The binder covered the N-terminal face of a bacterial cupin, a surface made of an exposed β-strand, the loop that follows it, and a short helix leading into a second loop.

Target sequence: MQKVTAEPGWKWSLHIKPVAKTENCGKNHTLYMISGKLAASMNDGKVEEFGSGDVGNIPPGHDGWTVGDEPAVWLEILN

Starting design, a 66-residue minibinder: SMVKEMRRIFEAIIKLKRAQGVRLERGIFSVVENPDGTTTATMAMVFIKEDGTKIIYPPLTIEEDN

Predicted structure:
Amino acid sequence: MQKVTAEPGWKWSLHIKPVAKTENCGKNHTLYMISGKLAASMNDGKVEEFGSGDVGNIPPGHDGWTVGDEPAVWLEILN
Amino acid sequence: SMVKEMRRIFEAIIKLKRAQGVRLERGIFSVVENPDGTTTATMAMVFIKEDGTKIIYPPLTIEEDN
């Protein structure tokens, strides 16, 4: 289990994807939002936002970014 | 470990930007061992282009347990 803090302006496709060796794993990721807001865009074009107390299940091949002016903080759990 | 992976990513970003002719203005990679046995790692960078434009990589922090 990992706790992640991504400051405002963070975006996976901008900051991580250019140097990522693997864009995803073969498993879904489950996150539990502690504070702030995180957005995720899916391969089907849907965008979902997760705020404090939300649980999200994000399949591989997505993008993610911090929403607003507060840090996004979440726990990341693999299923 | 995720800390090792973060360090690799941090170094790879710097190498990529250097190859593009973009200068690193400030870079921080810190690792702290917490009293509860978890490890916290943070990376942050600011790059500057030749025209003076800054590219900001906001802090990303990961705390992992064993």
């Amino acid at each position: 289990m990992q706790k992640v803090t991504a400051e405002p302006g963070w975006k996976w496709s901008l900051h991580i994807k250019p140097v990522a060796k693997t864009e995803n794993c073969g498993k879904n990721h489950t996150l539990y939002m502690i504070s702030g807001k995180l957005a995720a865009s899916m391969n089907d074009g849907k965008v979902e936002e997760f705020g404090s107390g939300d649980v999200g299940n994000i399949p591989p091949g997505h993008d993610g970014w911090t929403v607003g002016d507060e840090p996004a903080v979440w726990l990341e759990i693999l299923n | 470990s995720m800390v090792k992976e973060m360090r690799r990513i941090f170094e790879a970003i710097i190498k990529l930007k250097r190859a593009q002719g973009v200068r690193l203005e400030r870079g921080i990679f810190s690792v702290v061992e917490n009293p509860d046995g978890t490890t916290t790692a943070t990376m942050a960078m600011v790059f500057i282009k030749e025209d003076g434009t800054k590219i900001i990589y906001p802090p990303l922090t990961i705390e992992e347990d064993n």

The binder's fourth strand ran alongside target residues Gln2 to Ala6, with backbone hydrogen bonds from binder Pro59, Thr61 and Glu63 to target Glu7, Thr5 and Lys3. Binder Tyr57 and Pro58 met target His15, while the binder's first helix lay over target Ile16, Val19 and Lys21.

All structures and outcomes here were computed predictions, and none was measured in a laboratory. Each candidate was made from, and compared with, the template, meaning the highest-ranked design up to that point. Substitutions always refer to the binder.

## Candidate 1: Met2Phe

Met2Phe was predicted to be neutral. Methionine, near the start of the binder's helix, had rested against target Gln2, which the more rigid phenylalanine only grazed. Binder Arg8 also lost its like-charge approach to target Lys21. Neither change was enough to displace the template.

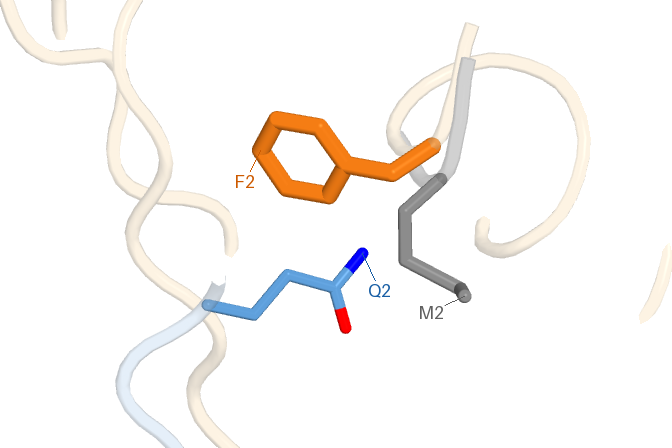
Met2Phe is shown near target Gln2, with the old side chain gray, the new one orange and target residues blue. Only one of the repeated predictions is pictured each time, with dashes for its possible hydrogen bonds; the discussion ignores those that don't recur across predictions.

## Candidate 2: Ile62Leu

Ile62Leu ranked level with the template and was not kept. Isoleucine, in the fourth strand, had touched target Gln2 and Val4, whereas leucine reached only Gln2. An aliphatic side chain of the same size apparently served even without the Val4 contact.

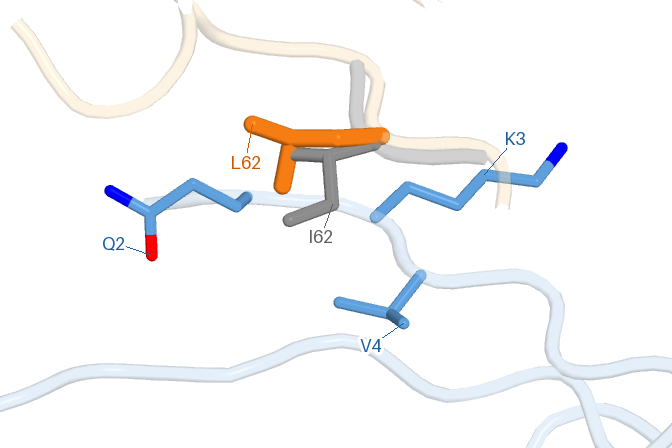
Ile62Leu is shown with target Gln2, Lys3 and Val4.

## Candidate 3: Pro58Ile

With Pro58Ile, the design ranked far worse. The proline, in the loop before the fourth strand, had nestled among target Glu7, Pro8, Gly9 and His15; the variant could not be placed reliably on the target. Proline's compact ring probably both fitted this niche and constrained the backbone approaching the paired strand.

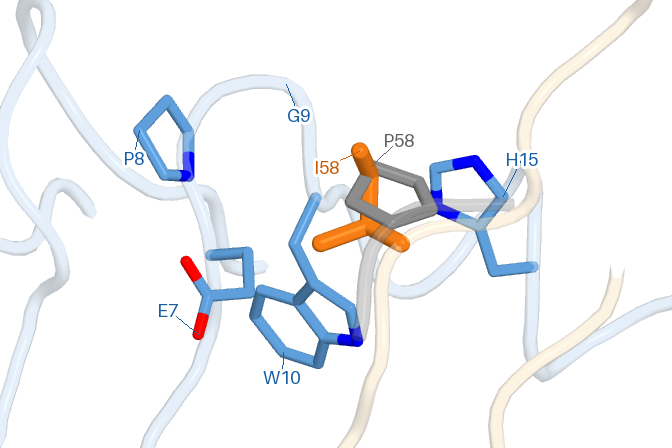
Pro58Ile is shown with target Glu7, Pro8, Gly9, Trp10 and His15.

## Candidate 4: Glu63Lys

Glu63Lys was predicted to be deleterious. Both residues made the same backbone hydrogen bond from the fourth strand to target Lys3, so the contacts did not explain the decline. A positive charge beside that lysine may have been less welcome than a negative one.

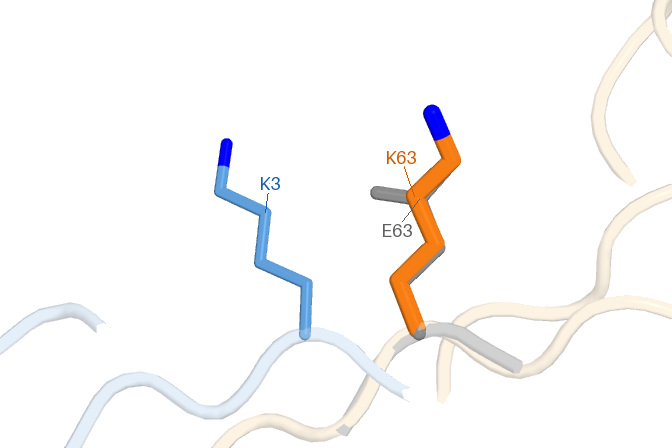
Glu63Lys is shown beside target Lys3.

## Candidate 5: Leu60Val

Leu60Val ranked worse. From the fourth strand, leucine had spanned target Ala6 and Trp10, but the shorter valine kept only Trp10, suggesting poorer coverage of this hydrophobic patch. Elsewhere, binder Glu5 gained a salt bridge to target Lys27, binder Leu16 met target Pro18, and binder Arg8 lost its like-charge approach to target Lys21, without making up the difference.

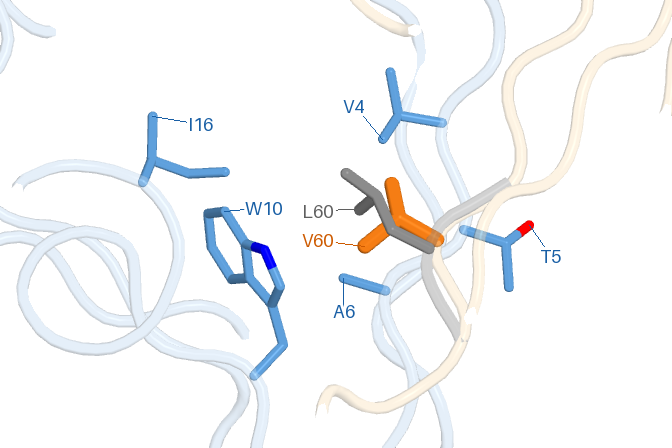
Leu60Val is shown with target Val4, Thr5, Ala6, Trp10 and Ile16.

## Candidate 6: Arg8Met + Ile13Arg

Arg8Met + Ile13Arg was predicted to be strongly deleterious. In the helix, Arg8 had lain against target Lys21 despite their like charges, and Ile13 against target Val19. The variant had no dependable docked arrangement. Putting a charge against the valine was a plausible cause, but neither substitution was tested alone.

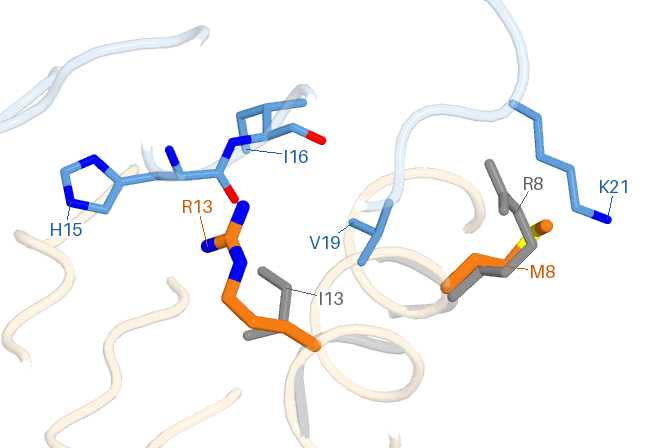
Arg8Met + Ile13Arg, laid onto the earlier design's pose, is shown with target His15, Ile16, Val19 and Lys21.

## Candidate 7: Tyr57Phe

Tyr57Phe ranked better and became the template. Both aromatic rings, borne on the third strand, lay against target His15, so the contacts gave no clear reason for the gain. The tyrosine hydroxyl may have been partly buried without a hydrogen-bonding partner, a cost that phenylalanine would avoid.

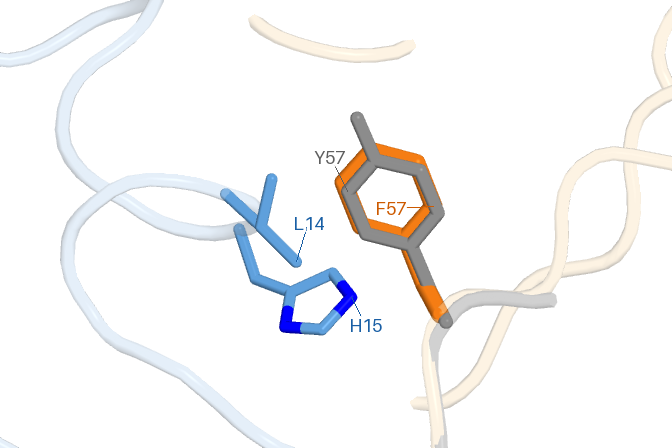
Tyr57Phe is shown with target Leu14 and His15.

## Candidate 8: Ile56Tyr

Ile56Tyr proved deleterious in the prediction. In the template, this third-strand residue donated or accepted a hydrogen bond with target His15 through its backbone; tyrosine only brushed the histidine. Replacing a β-branched side chain with a large ring may have shifted the strand out of bonding position.

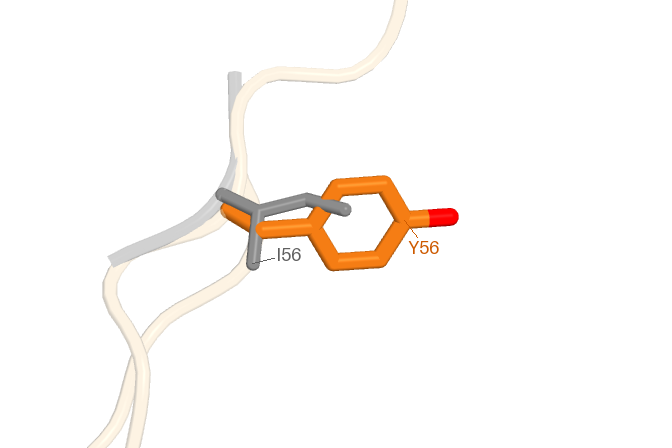
Ile56Tyr is shown with no target residue close enough to be drawn.

## Candidate 9: Met2Arg + Thr61Asp

Met2Arg + Thr61Asp ranked far below the template. Met2 had touched target Gln2 and Thr61 had paired with the backbone of target Thr5, but the variant's position on the target was uncertain. Aspartate is a poor strand former and might have disturbed the pairing, although the arginine could also have been responsible.

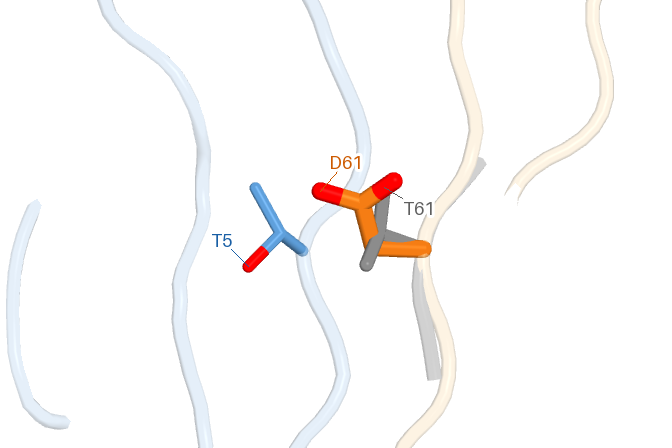
Thr61Asp, laid onto the earlier design's pose, is shown with target Thr5.

## Candidate 10: Ile9Thr + Leu60Ile

The pair Ile9Thr + Leu60Ile ranked worse. In the helix, Ile9 had leaned on target Ile16, whereas the smaller, polar threonine only skimmed Ile16 and Val19. Ile60 kept target Ala6 and Trp10 and added Val4, while binder Glu5 bridged to target Lys27 and binder Leu16 met Val19.

These extra contacts did not yield a better design. The fault could have lain in looser helix packing or in β-branching at position 60, a feature shared with the earlier valine.

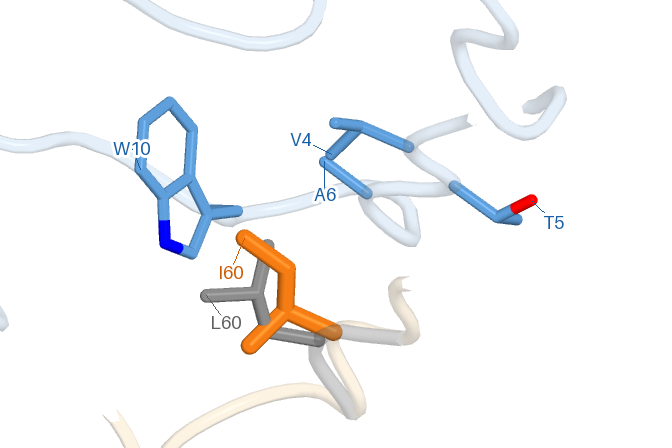
Leu60Ile is shown with target Val4, Thr5, Ala6 and Trp10.

## Candidate 11: Pro59Arg + Thr61Ile

Pro59Arg + Thr61Ile was predicted to be beneficial, and both substitutions were carried forward. Arg59, in the loop, retained proline's backbone hydrogen bond and packing with target Glu7 and added a salt bridge to it. Ile61 retained the backbone bond to target Thr5 and now packed against that residue as well. Each plausibly reinforced the strand pairing with a side-chain contact, but their shares could not be separated.

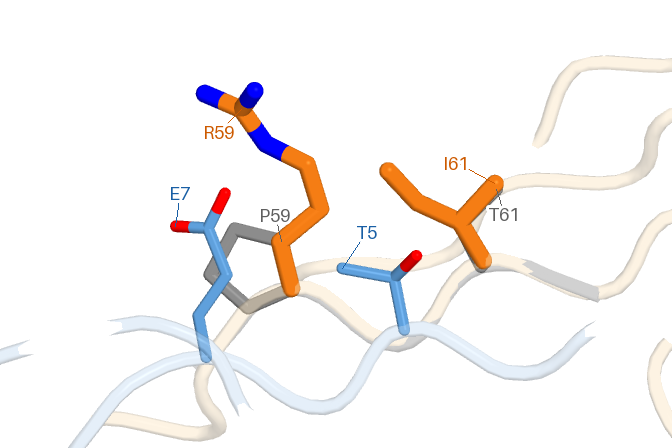
Pro59Arg + Thr61Ile is shown with target Thr5 and Glu7.

## Candidate 12: Ile56Val

Ile56Val made no appreciable difference to the ranking and was not adopted. Valine preserved the backbone hydrogen bond to target His15 that tyrosine had lost. This suggested that a β-branched residue holding the strand in place mattered more than its exact size.

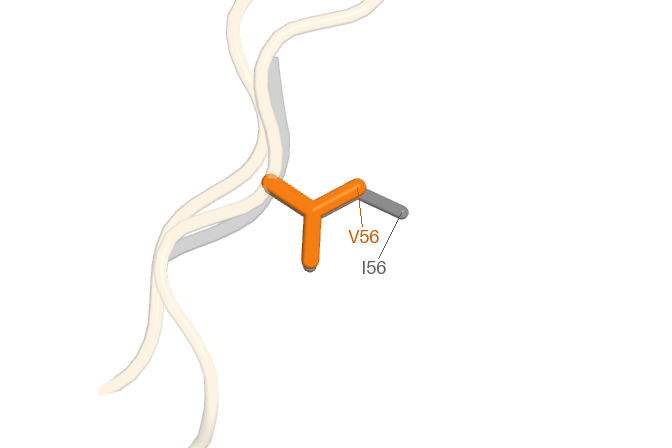
Ile56Val is shown without target residues, none being near enough to draw.

## Candidate 13: Leu16Phe + Asp65Ser

A worse ranking followed Leu16Phe + Asp65Ser. In the helix, Phe16 added target Val19 to leucine's contact with Pro18. In the tail, Ser65 formed a backbone hydrogen bond with target Met1, which aspartate had scarcely reached. However, binder Ile9 left target Ile16, and binder Ile56 lost its bond to His15. The larger ring may have nudged the binder aside, though the serine's role was not isolated.

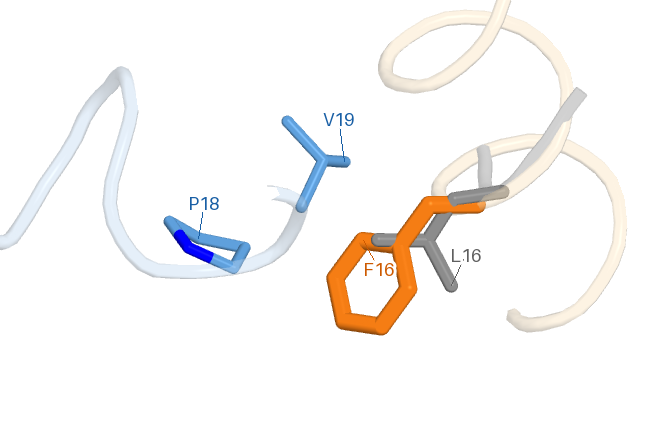
Leu16Phe is shown with target Pro18 and Val19.

## Candidate 14: Glu64Asp

Glu64Asp ranked better, giving a new template. At the end of the fourth strand, aspartate kept glutamate's hydrogen bond to target Gln2 and also packed against it. Neighboring binder Asp65 gained contact with target Met1 and a hydrogen bond to its backbone. The shorter side chain seemingly drew the tail closer, outweighing the contacts lost between binder Met2 and target Gln2 and between binder Ile9 and target Ile16.

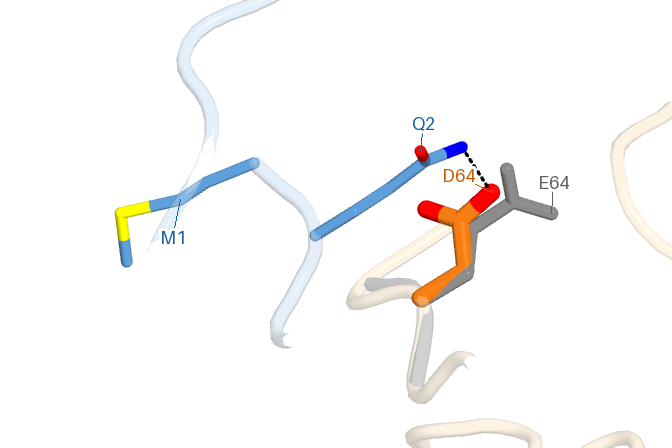
Glu64Asp is shown with target Met1 and Gln2.

## Candidate 15: Ala12Leu + Ile62Phe

The prediction for Ala12Leu + Ile62Phe was strongly deleterious. Leu12, in the helix, touched target Val19 as alanine had. Phe62 kept target Val4 but lost Gln2, and binder Asp64 lost its hold on Gln2 too. Binder Met2 regained that glutamine, and binder Glu5 formed a salt bridge with target Lys27. Both substitutions added bulk, and either could have crowded the interface.

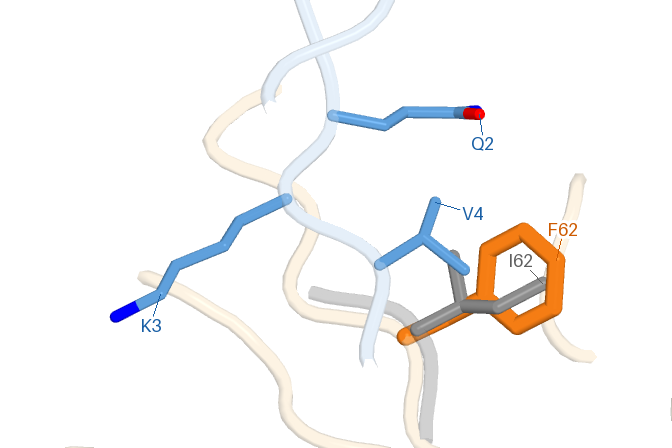
Ile62Phe is shown with target Gln2, Lys3 and Val4.

## Candidate 16: Ile48Val

Ile48Val was predicted to be neutral, leaving the template unchanged. Neither residue at this second-strand position made lasting contact with the target, and removing a methyl group there was apparently tolerated.

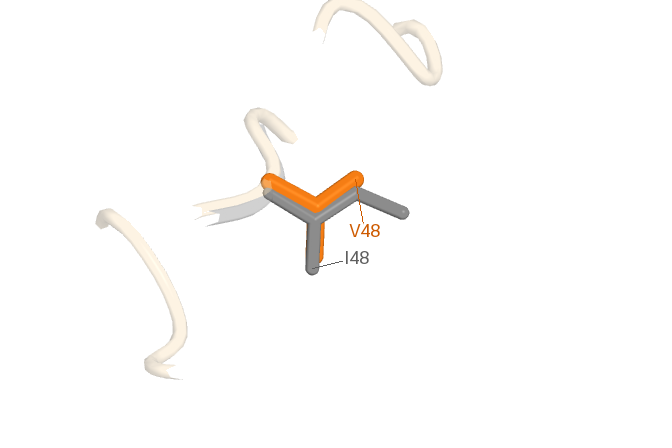
Ile48Val is shown with no target residue in drawing range.

## Candidate 17: Arg26Asp

Arg26Asp ranked about the same as the template and was set aside. Although it reversed a charge in the first strand, neither side chain consistently engaged the target, which probably explained the indifference.

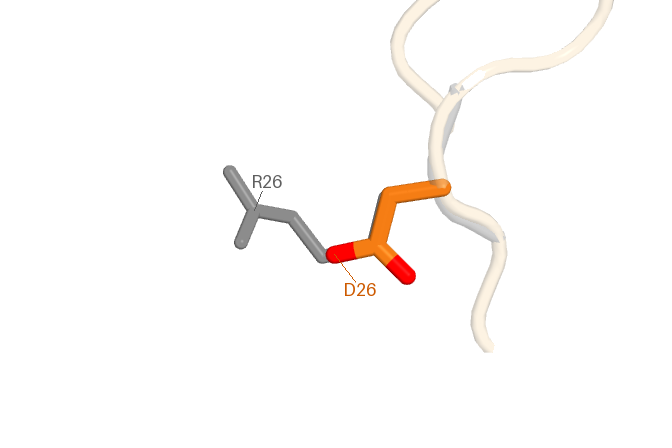
Arg26Asp is shown with no target residue near enough to appear.

## Candidate 18: Ala41Val

For Ala41Val, the predicted effect was neutral, and the template stood. This second-strand position had no stable target contact before or after. Binder Asp64 lost its hydrogen bond to target Gln2, suggesting that this bond alone was not decisive.

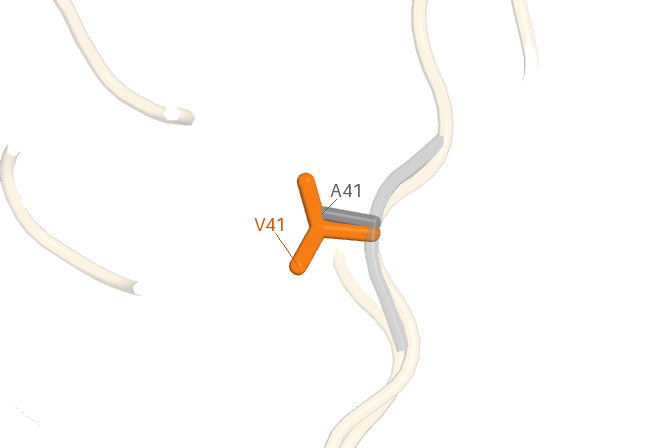
Ala41Val is shown without any target residue close enough to draw.

## Candidate 19: Asp64Tyr

Asp64Tyr ranked worse. Aspartate had fitted against target Gln2 and hydrogen-bonded to it, whereas tyrosine made only glancing contact with Met1 and Gln2. Binder Asp65 also lost its hydrogen bonds and packing with target Met1. The bulky ring appeared to loosen the whole tail.

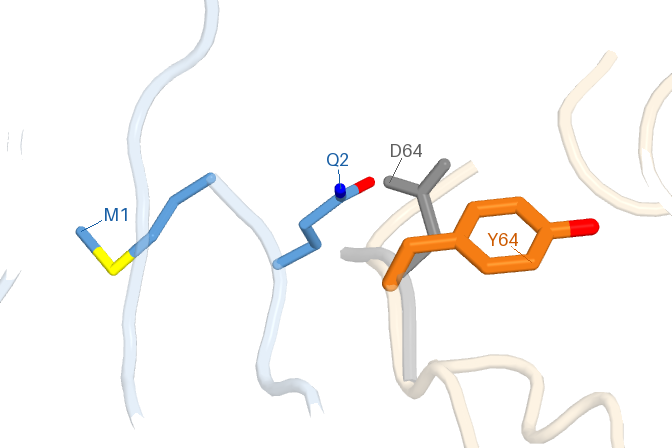
Asp64Tyr is shown with target Met1 and Gln2.

## The final design

The best design was candidate 14, which carried Tyr57Phe + Pro59Arg + Thr61Ile + Glu64Asp. It ranked far better than the starting design, and its interface was predicted with confidence.

Final sequence: SMVKEMRRIFEAIIKLKRAQGVRLERGIFSVVENPDGTTTATMAMVFIKEDGTKIIFPRLIIEDDN

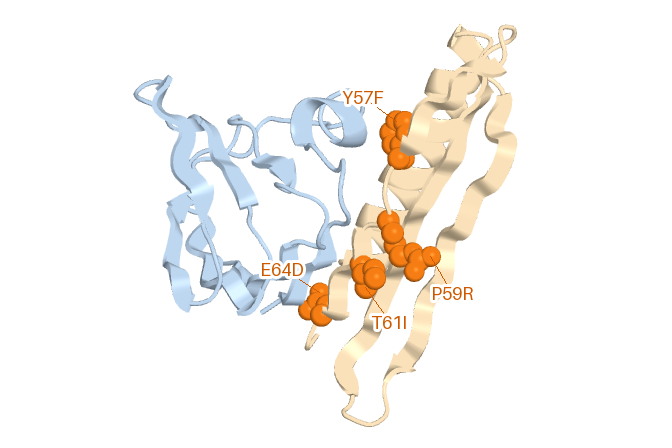
The final complex is shown with the target pale blue, the binder pale orange, and side chains that differ from the start as orange spheres.

## What the target wanted

The predictions favored a binder strand paired with the target's N-terminal strand, through backbone bonds from binder positions 59, 61, 63 and 65 to target Glu7, Thr5, Lys3 and Met1. Along it, they favored Arg59 opposite Glu7 together with Ile61 against Thr5, leucine at 60 over Ala6 and Trp10, a medium aliphatic residue at 62, glutamate over lysine at 63, and a short aspartate at 64 beside Gln2.

Around target His15, the preferred binder residues were proline at 58, phenylalanine at 57, and isoleucine or valine at 56. The binder's helix retained nonpolar Ala12 and Ile13 against target Val19, although these were changed only in pairs with other positions.

The clearest things to avoid were isoleucine in place of Pro58, valine at 60, lysine at 63, and tyrosine at 56 or 64. Paired substitutions also cautioned, less specifically, against new charges at 2, 13 or 61 and added bulk at 12, 16 or 62. The changes tried away from the interface offered no predicted gain.